# Side-chain changes in a minibinder against a TauD/TfdA family dioxygenase

The target is a TauD/TfdA family dioxygenase from Comamonadaceae, or possibly one domain of it.

Target sequence: MDMAHRPVPARYLVLGMLECSSGTAATELLDAGLLLPDELYEAASTEPFLVRTGAKSFYATIKGKGQPFLRLDPGCMEGATERARRLMARLGELCVPPTYVHRWTPGSVLVLDNWKVFHRRADARNDPTRALFRISILGESS

Starting binder sequence: MKIINPEELSDKERKKEFKKLEEEIENNPYEIEISNDKDEYDIEKKDLKANAVVLFFDPDEDKLYIAKAEMIIENGKIKIVDEDEEDDD

Co-folded model of the target and the binder:
Amino acid sequence: MDMAHRPVPARYLVLGMLECSSGTAATELLDAGLLLPDELYEAASTEPFLVRTGAKSFYATIKGKGQPFLRLDPGCMEGATERARRLMARLGELCVPPTYVHRWTPGSVLVLDNWKVFHRRADARNDPTRALFRISILGESS
Amino acid sequence: MKIINPEELSDKERKKEFKKLEEEIENNPYEIEISNDKDEYDIEKKDLKANAVVLFFDPDEDKLYIAKAEMIIENGKIKIVDEDEEDDD
């Protein structure tokens, strides 16, 4: 999920490709409901992760009480206990296939519900011409 | 999860989701980040017109709906408009 470093991640994301080559990496979209197996749910609800937000940080679980989203981004979350680190490693071993693969063209845009759709960059050769922008729309938190 | 082709999306469903999205964009704060860190790309201050794909997720039906749209940035305002809108190239 994008914006995992915020207390409440953005609800909608607009991803736009200003420029790219024909070989630029696709964006893979995943149903958030498939990312957390039932067997890992208790640990995801209890194990603390240090979430980095630039110069600040906070502790959170992957699944917060009453939380309408899963907080899962290895790029900004580090397990604070051995069990948390094993949980993140176990989730990384799951080979959840993408639900949809979005292939970019220059000047195209993708709009998604960030609370229900995880996205990740597909494997591809580096594209130095790639210029992707993101508009993050913060929904009402109440 | 099933992916619903754009041609299978009803006009009612599409209009409902675009109206909801328009309200979210107009009534809520937003942030812009450029992943390549190219300072020369000032999206907020440029007029931009782009083809967009909008995803509506229905968890009750376990379906991902895909709709075509156009994104317009004019005078610092962002709009995501239905494909039925007139094309002003």
């Amino acid at each position: 999920m994008d914006m995992a470093h915020r207390p409440v991640p953005a609800r909608y994301l607009v991803l736009g490709m200003l420029e790219c080559s024909s070989g630029t990496a696709a964006t893979e979209l995943l149903d958030a409901g498939l990312l957390l197996p039932d067997e890992l749910y208790e640990a995801a609800s209890t194990e603390p992760f240090l979430v980095r937000t630039g110069a600040k940080s906070f502790y959170a679980t992957i699944k917060g009480k009453g939380q309408p989203f899963l907080r899962l981004d290895p790029g900004c979350m580090e397990g604070a206990t051995e069990r948390a680190r094993r949980l993140m490693a176990r989730l990384g071993e799951l080979c959840v296939p993408p639900t949809y693969v979005h292939r970019w063209t220059p000047g195209s845009v993708l709009v998604l519900d960030n609370w229900k759709v995880f996205h990740r960059r597909a494997d591809a050769r580096n594209d130095p011409t790639r210029a992707l922008f993101r508009i993050s729309i913060l929904g009402e938190s109440s | 999860m099933k992916i619903i082709n754009p041609e299978e999306l009803s006009d009612k469903e599409r209009k409902k989701e675009f109206k909801k999205l328009e309200e979210e964009i107009e009534n809520n704060p937003y942030e812009i980040e450029i992943s390549n860190d190219k300072d020369e790309y000032d999206i907020e201050k440029k007029d931009l017109k782009a083809n967009a794909v909008v995803l509506f997720f229905d968890p009750d039906e376990d379906k991902l709906y895909i709709a075509k749209a156009e994104m317009i940035i004019e005078n610092g305002k962002i709009k995501i408009v239905d494909e039925d809108e007139e094309d002003d190239d």

All structures and binding outcomes described here are computed predictions, not experimental measurements.

## Binder strand 2 and its surroundings

The first design, Y30V+N51S+I80Y, is disfavored by the calculation relative to the starting binder, which remains the working design. Originally, binder Y30 lies against target I135 and I137, N51 forms a backbone hydrogen bond with target V109, and I80 touches target V111. The variant cannot be placed reliably. Valine may cover the isoleucines poorly, or tyrosine may crowd position 80.

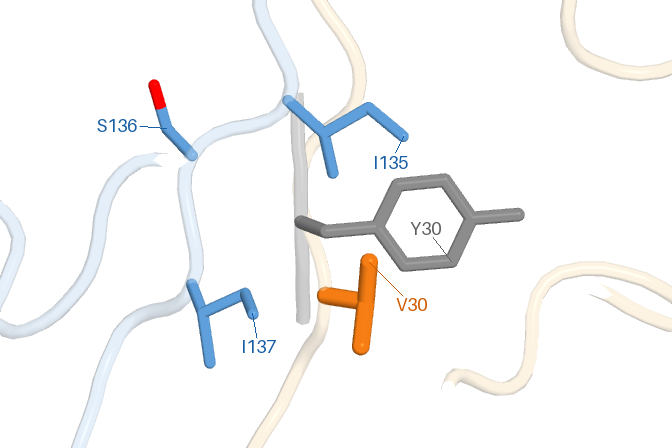
Y30V beside target I135, S136 and I137, with the old side chain gray, the new one orange and target residues blue. In every panel, a dashed line is a polar contact in that particular model; some don't hold up in repeat predictions, and the text doesn't count them.

With K20P+I32L+I78T, the modelled interface deteriorates. Binder I32 and I78 both rest on target I135, while K20 in helix 1 has no consistent target contact. No dependable binding geometry emerges. Proline could disrupt the helix, and threonine brings a hydroxyl to a hydrophobic contact.

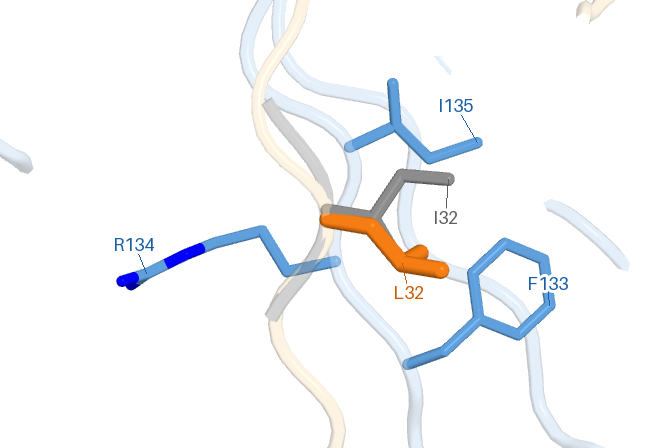
I32L near target F133, R134 and I135.

E31D+E33R+K38P is less likely to bind, by the model. Binder E31 and E33 in strand 2 form salt bridges with target R6 and R134, respectively, whereas loop residue K38 only grazes the target. The variant's placement is uncertain, plausibly because aspartate shortens the reach toward one arginine while the new arginine repels the other.

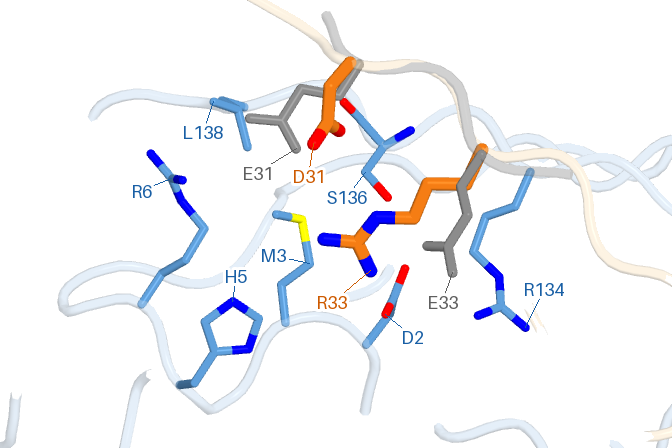
E31D+E33R with target residues including R6, R134 and S136.

E24D+S35V+M71F is predicted to stabilize the complex greatly and becomes the working design. In helix 1, D24 adds a hydrogen bond to its contact with target Y12. Loop residue V35 keeps serine's backbone bond to target L132 and now also packs against target L132, F133 and R134. In strand 4, F71 meets target V14 and V109, as methionine did, and elsewhere binder L55 gains target Y100. Added nonpolar burial probably helps, but the contributions cannot be separated.

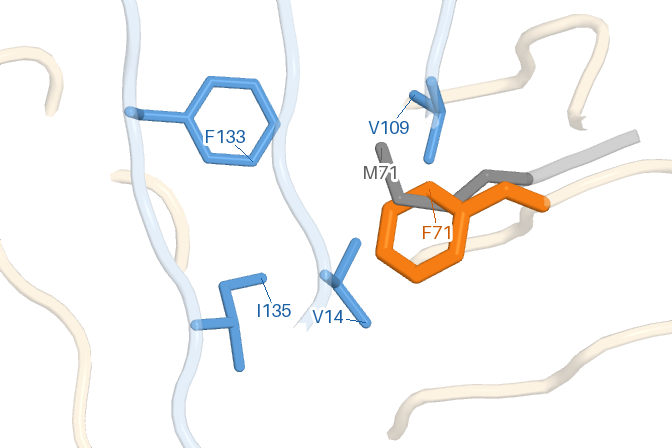
M71F among target V14, V109, F133 and I135.

The calculation strongly disfavors L21V+V35M+V54Y. In the working design, L21 in helix 1 touches target Y12, V35 covers target L132 to R134, and V54 in strand 3 sits on target V111. The variant has no well-defined position on the target. Shortening residue 21 may weaken its packing, while the larger residues at 35 and 54 may not fit.

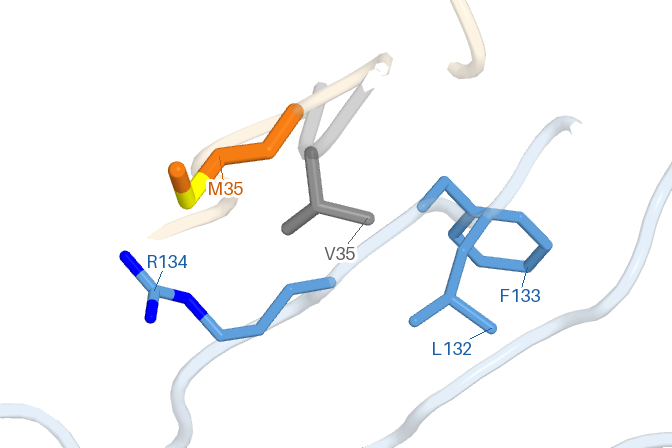
V35M beside target L132, F133 and R134.

E31Q+I43M+F71M is predicted to destabilize the complex. Neutral Q31 retains the backbone bond to target S136 but loses the salt bridge to target R6. Loop residue M43 reaches target L18 and F133, where isoleucine only brushed target I135, and M71 keeps phenylalanine's partners. The added packing apparently fails to offset losing the charge pair, the aromatic ring or both.

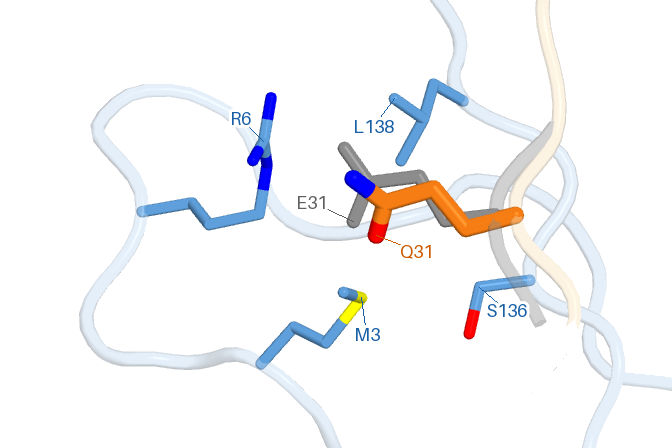
E31Q with target M3, R6, S136 and L138.

## The two strand pairings and adjoining positions

The modelled interface deteriorates sharply with M1H+A52W+I66L. Beforehand, binder M1 touches target D31 and T99, A52 in strand 3 faces target V109, and I66 in strand 4 meets target Y100. No trustworthy arrangement is found afterward. Forcing tryptophan into an alanine's space, within a strand paired to the target, is a plausible cause.

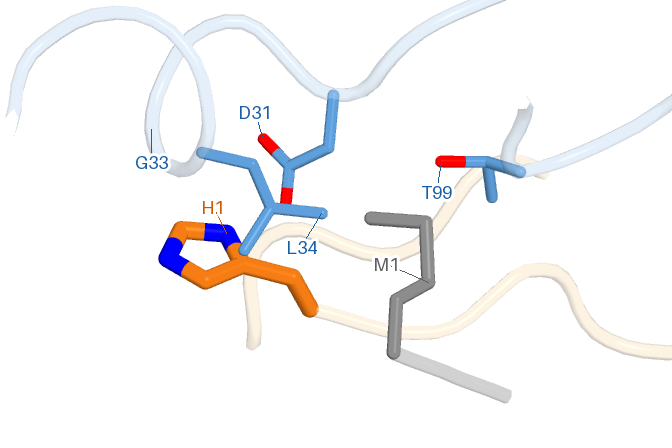
M1H, laid onto the earlier design's pose, near target D31, G33, L34 and T99.

E31Y+F57Q+F71V is much less likely to bind, by the model. It removes the glutamate that pairs with target R6, the loop phenylalanine against target D31 and K116, and the ring over target V14 and V109. With the variant's placement unresolved, lost charge pairing and reduced hydrophobic coverage are both possible explanations.

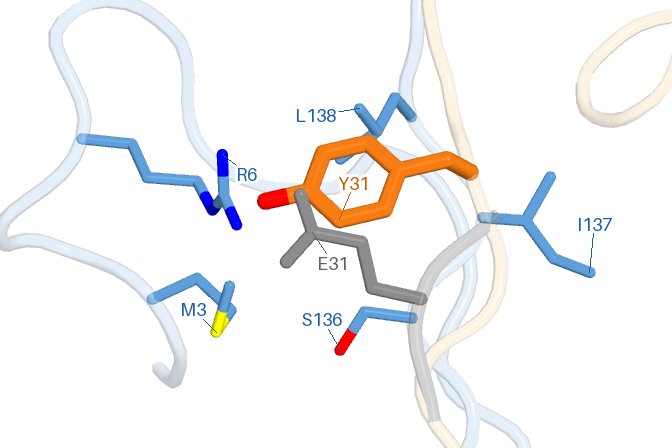
E31Y, superimposed on the earlier design's pose, with target residues including R6, S136 and L138.

E33D+L48P+I66E is heavily disfavored by the calculation. The replaced residues supply the salt bridge to target R134 and packing on target F133 and Y100, respectively. The model settles on no reliable complex. Aspartate keeps the charge with less reach, proline may distort strand 3, and glutamate puts a charge into a nonpolar contact.

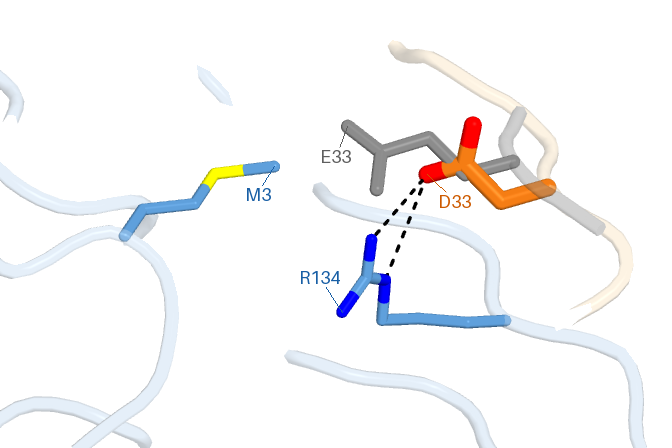
E33D near target M3 and R134.

For L21N+E31Y+N51E, the prediction is a less stable complex. N21 still touches target Y12 and adds a hydrogen bond to it, while E51 preserves the backbone bond to target V109. Y31 keeps its backbone bond but exchanges the salt bridge to target R6 for packing on target M3, S136 and L138. Elsewhere, binder L55 gains a backbone bond to target D113 and loses target L110. The new contacts seem not to repay those lost.

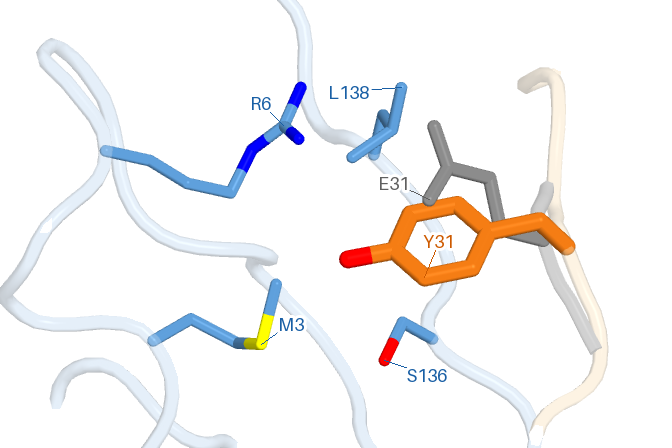
E31Y among target M3, R6, S136 and L138.

E33P+V35I+N51S is predicted to destabilize the complex severely. All the original residues make backbone bonds, to target R134, L132 and V109, respectively, and the variant cannot be positioned with confidence. Proline lacks an amide hydrogen as well as glutamate's charge, so it could undo both the strand pairing and the salt bridge at target R134.

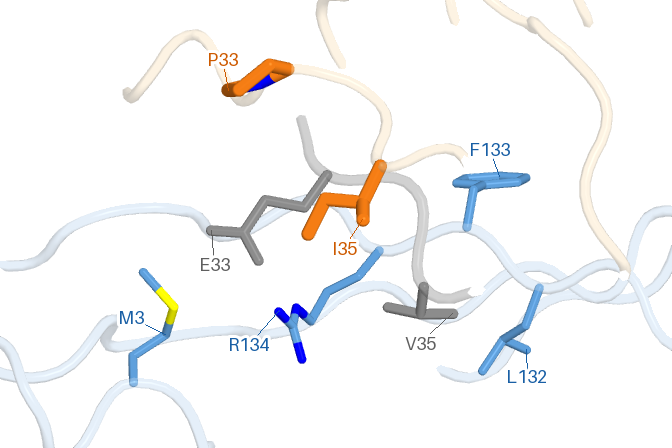
V35I+E33P, laid onto the earlier design's pose, beside target M3, L132, F133 and R134.

With I25L+E33W+V53D, the modelled interface deteriorates substantially. L25 retains isoleucine's contact with target I137. W33 lies against target M3 and R134 but forms no salt bridge, and D53 loses valine's packing on target H102 and L110. The backbone bonds at both strand positions survive, suggesting that pairing alone is insufficient without suitable side chains.

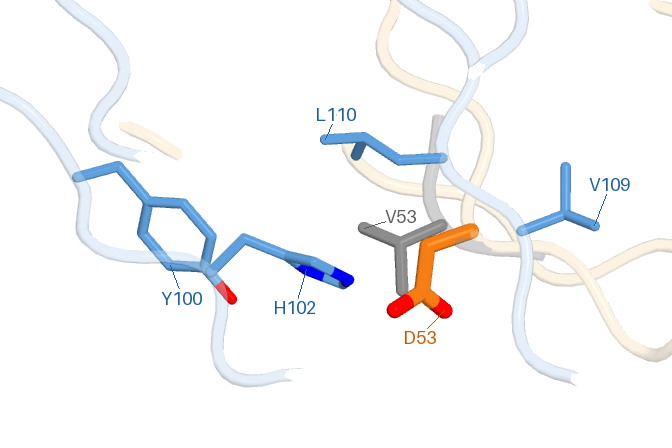
V53D near target Y100, H102, V109 and L110.

By the model, E31Q+E33K+L64E is far less likely to bind. The changes remove the acidic partners of target R6 and R134, and introduce a charge where L64 in strand 4 touches target Y100. No credible binding geometry results. Repulsion between the new lysine and target R134 may compound these losses.

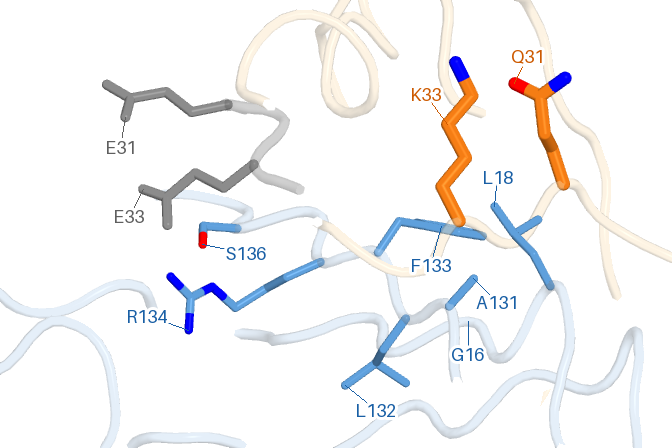
E31Q+E33K, superimposed on the earlier design's pose, with target residues including F133, R134 and S136.

## Binder loops and neighboring strands

Y30H+N36F+K38E is strongly disfavored by the calculation. In the working design, Y30 covers target I135 and I137, loop residue N36 hydrogen-bonds to the backbone of target R130, and K38 forms a salt bridge with target E19. The variant's location is uncertain. Phenylalanine cannot supply that side-chain hydrogen bond, glutamate would repel target E19, and histidine may suit the isoleucines less well.

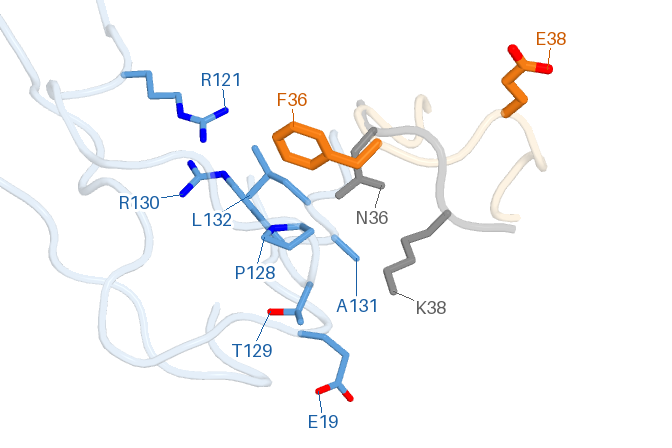
N36F+K38E with target residues including E19, R130 and A131.

The modelled interface improves with N28Q+I34F+F57S, which is carried forward as the working design. Loop residue Q28 shifts contact from target L138 to I137. In strand 2, F34 packs on target L18 and F133, where isoleucine made only glancing contact with the target. S57 gives up phenylalanine's contact with target D31, stays against target K116 and gains hydrogen bonds to target R11 and D113. Filling a hydrophobic gap and matching a charged patch may both help, even though binder D24 loses its hydrogen bond to target Y12.

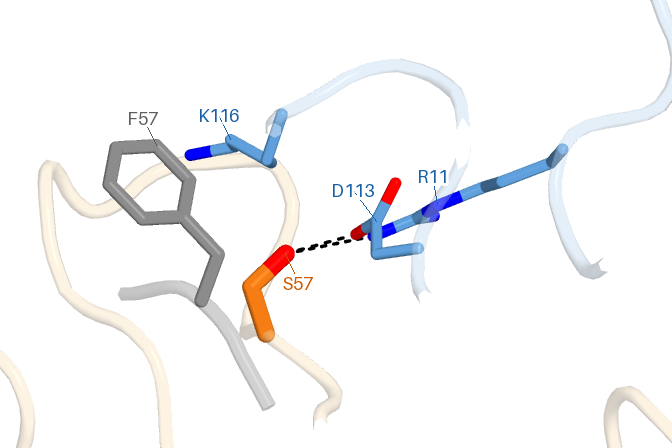
F57S near target R11, D113 and K116, with the old binder laid onto the new pose.

V54L+L55F+E61D is predicted to stabilize the complex further and is also retained. In strand 3, L54 stays on target V111. F55 keeps leucine's backbone bonds and its contacts with target L29 and Y100, and adds target L110 and L112. Loop residue D61 preserves the backbone-mediated bond to target K116. Nearby, binder V53 loses its packing on target H102 and L110, while L64 gains target V117. Fuller coverage by the ring is a reasonable explanation, although no design tests it alone.

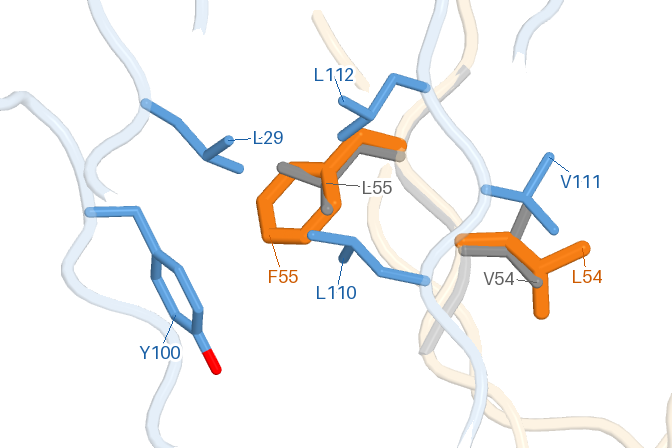
L55F+V54L against target L29, Y100, L110, V111 and L112.

## What the target asks of a binder

The best design overall combines E24D+S35V+M71F, N28Q+I34F+F57S and V54L+L55F+E61D. Its modelled interface is confidently placed and greatly improved over the start.

Final binder sequence: MKIINPEELSDKERKKEFKKLEEDIENQPYEIEFVNDKDEYDIEKKDLKANAVLFFSDPDDDKLYIAKAEFIIENGKIKIVDEDEEDDD

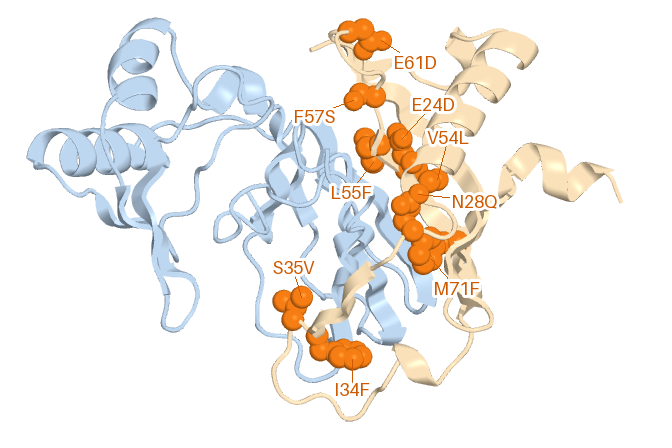
The final complex, with the target pale blue, the binder pale orange and side chains that differ from the start as orange spheres.

The predictions favor backbone pairing along two target segments: binder residues 29 to 35 with target L132 to L138, and binder residues 51 to 55 with target V109 to D113. Hydrophobic side chains accompany both. Binder Y30 and I32 cover target I135, F34 meets target L18 and F133, and compact V35 rests on target L132. Small A52 faces target V109, L54 meets target V111, F55 spans target L29, Y100, L110 and L112, and F71 covers target V14, V109 and I135.

At the polar positions, the calculation favors glutamates at binder 31 and 33, opposite target R6 and R134; every design replacing either is disfavored. A small hydrogen-bonding residue at 57 appears to suit target R11 and D113.

The predictions argue against prolines in the pairing strands, charges at hydrophobic positions 53, 64 and 66, a positive charge at 33, and tryptophan at 52 or tyrosine at 54. Because every design combines several changes, these preferences for individual positions remain inferences.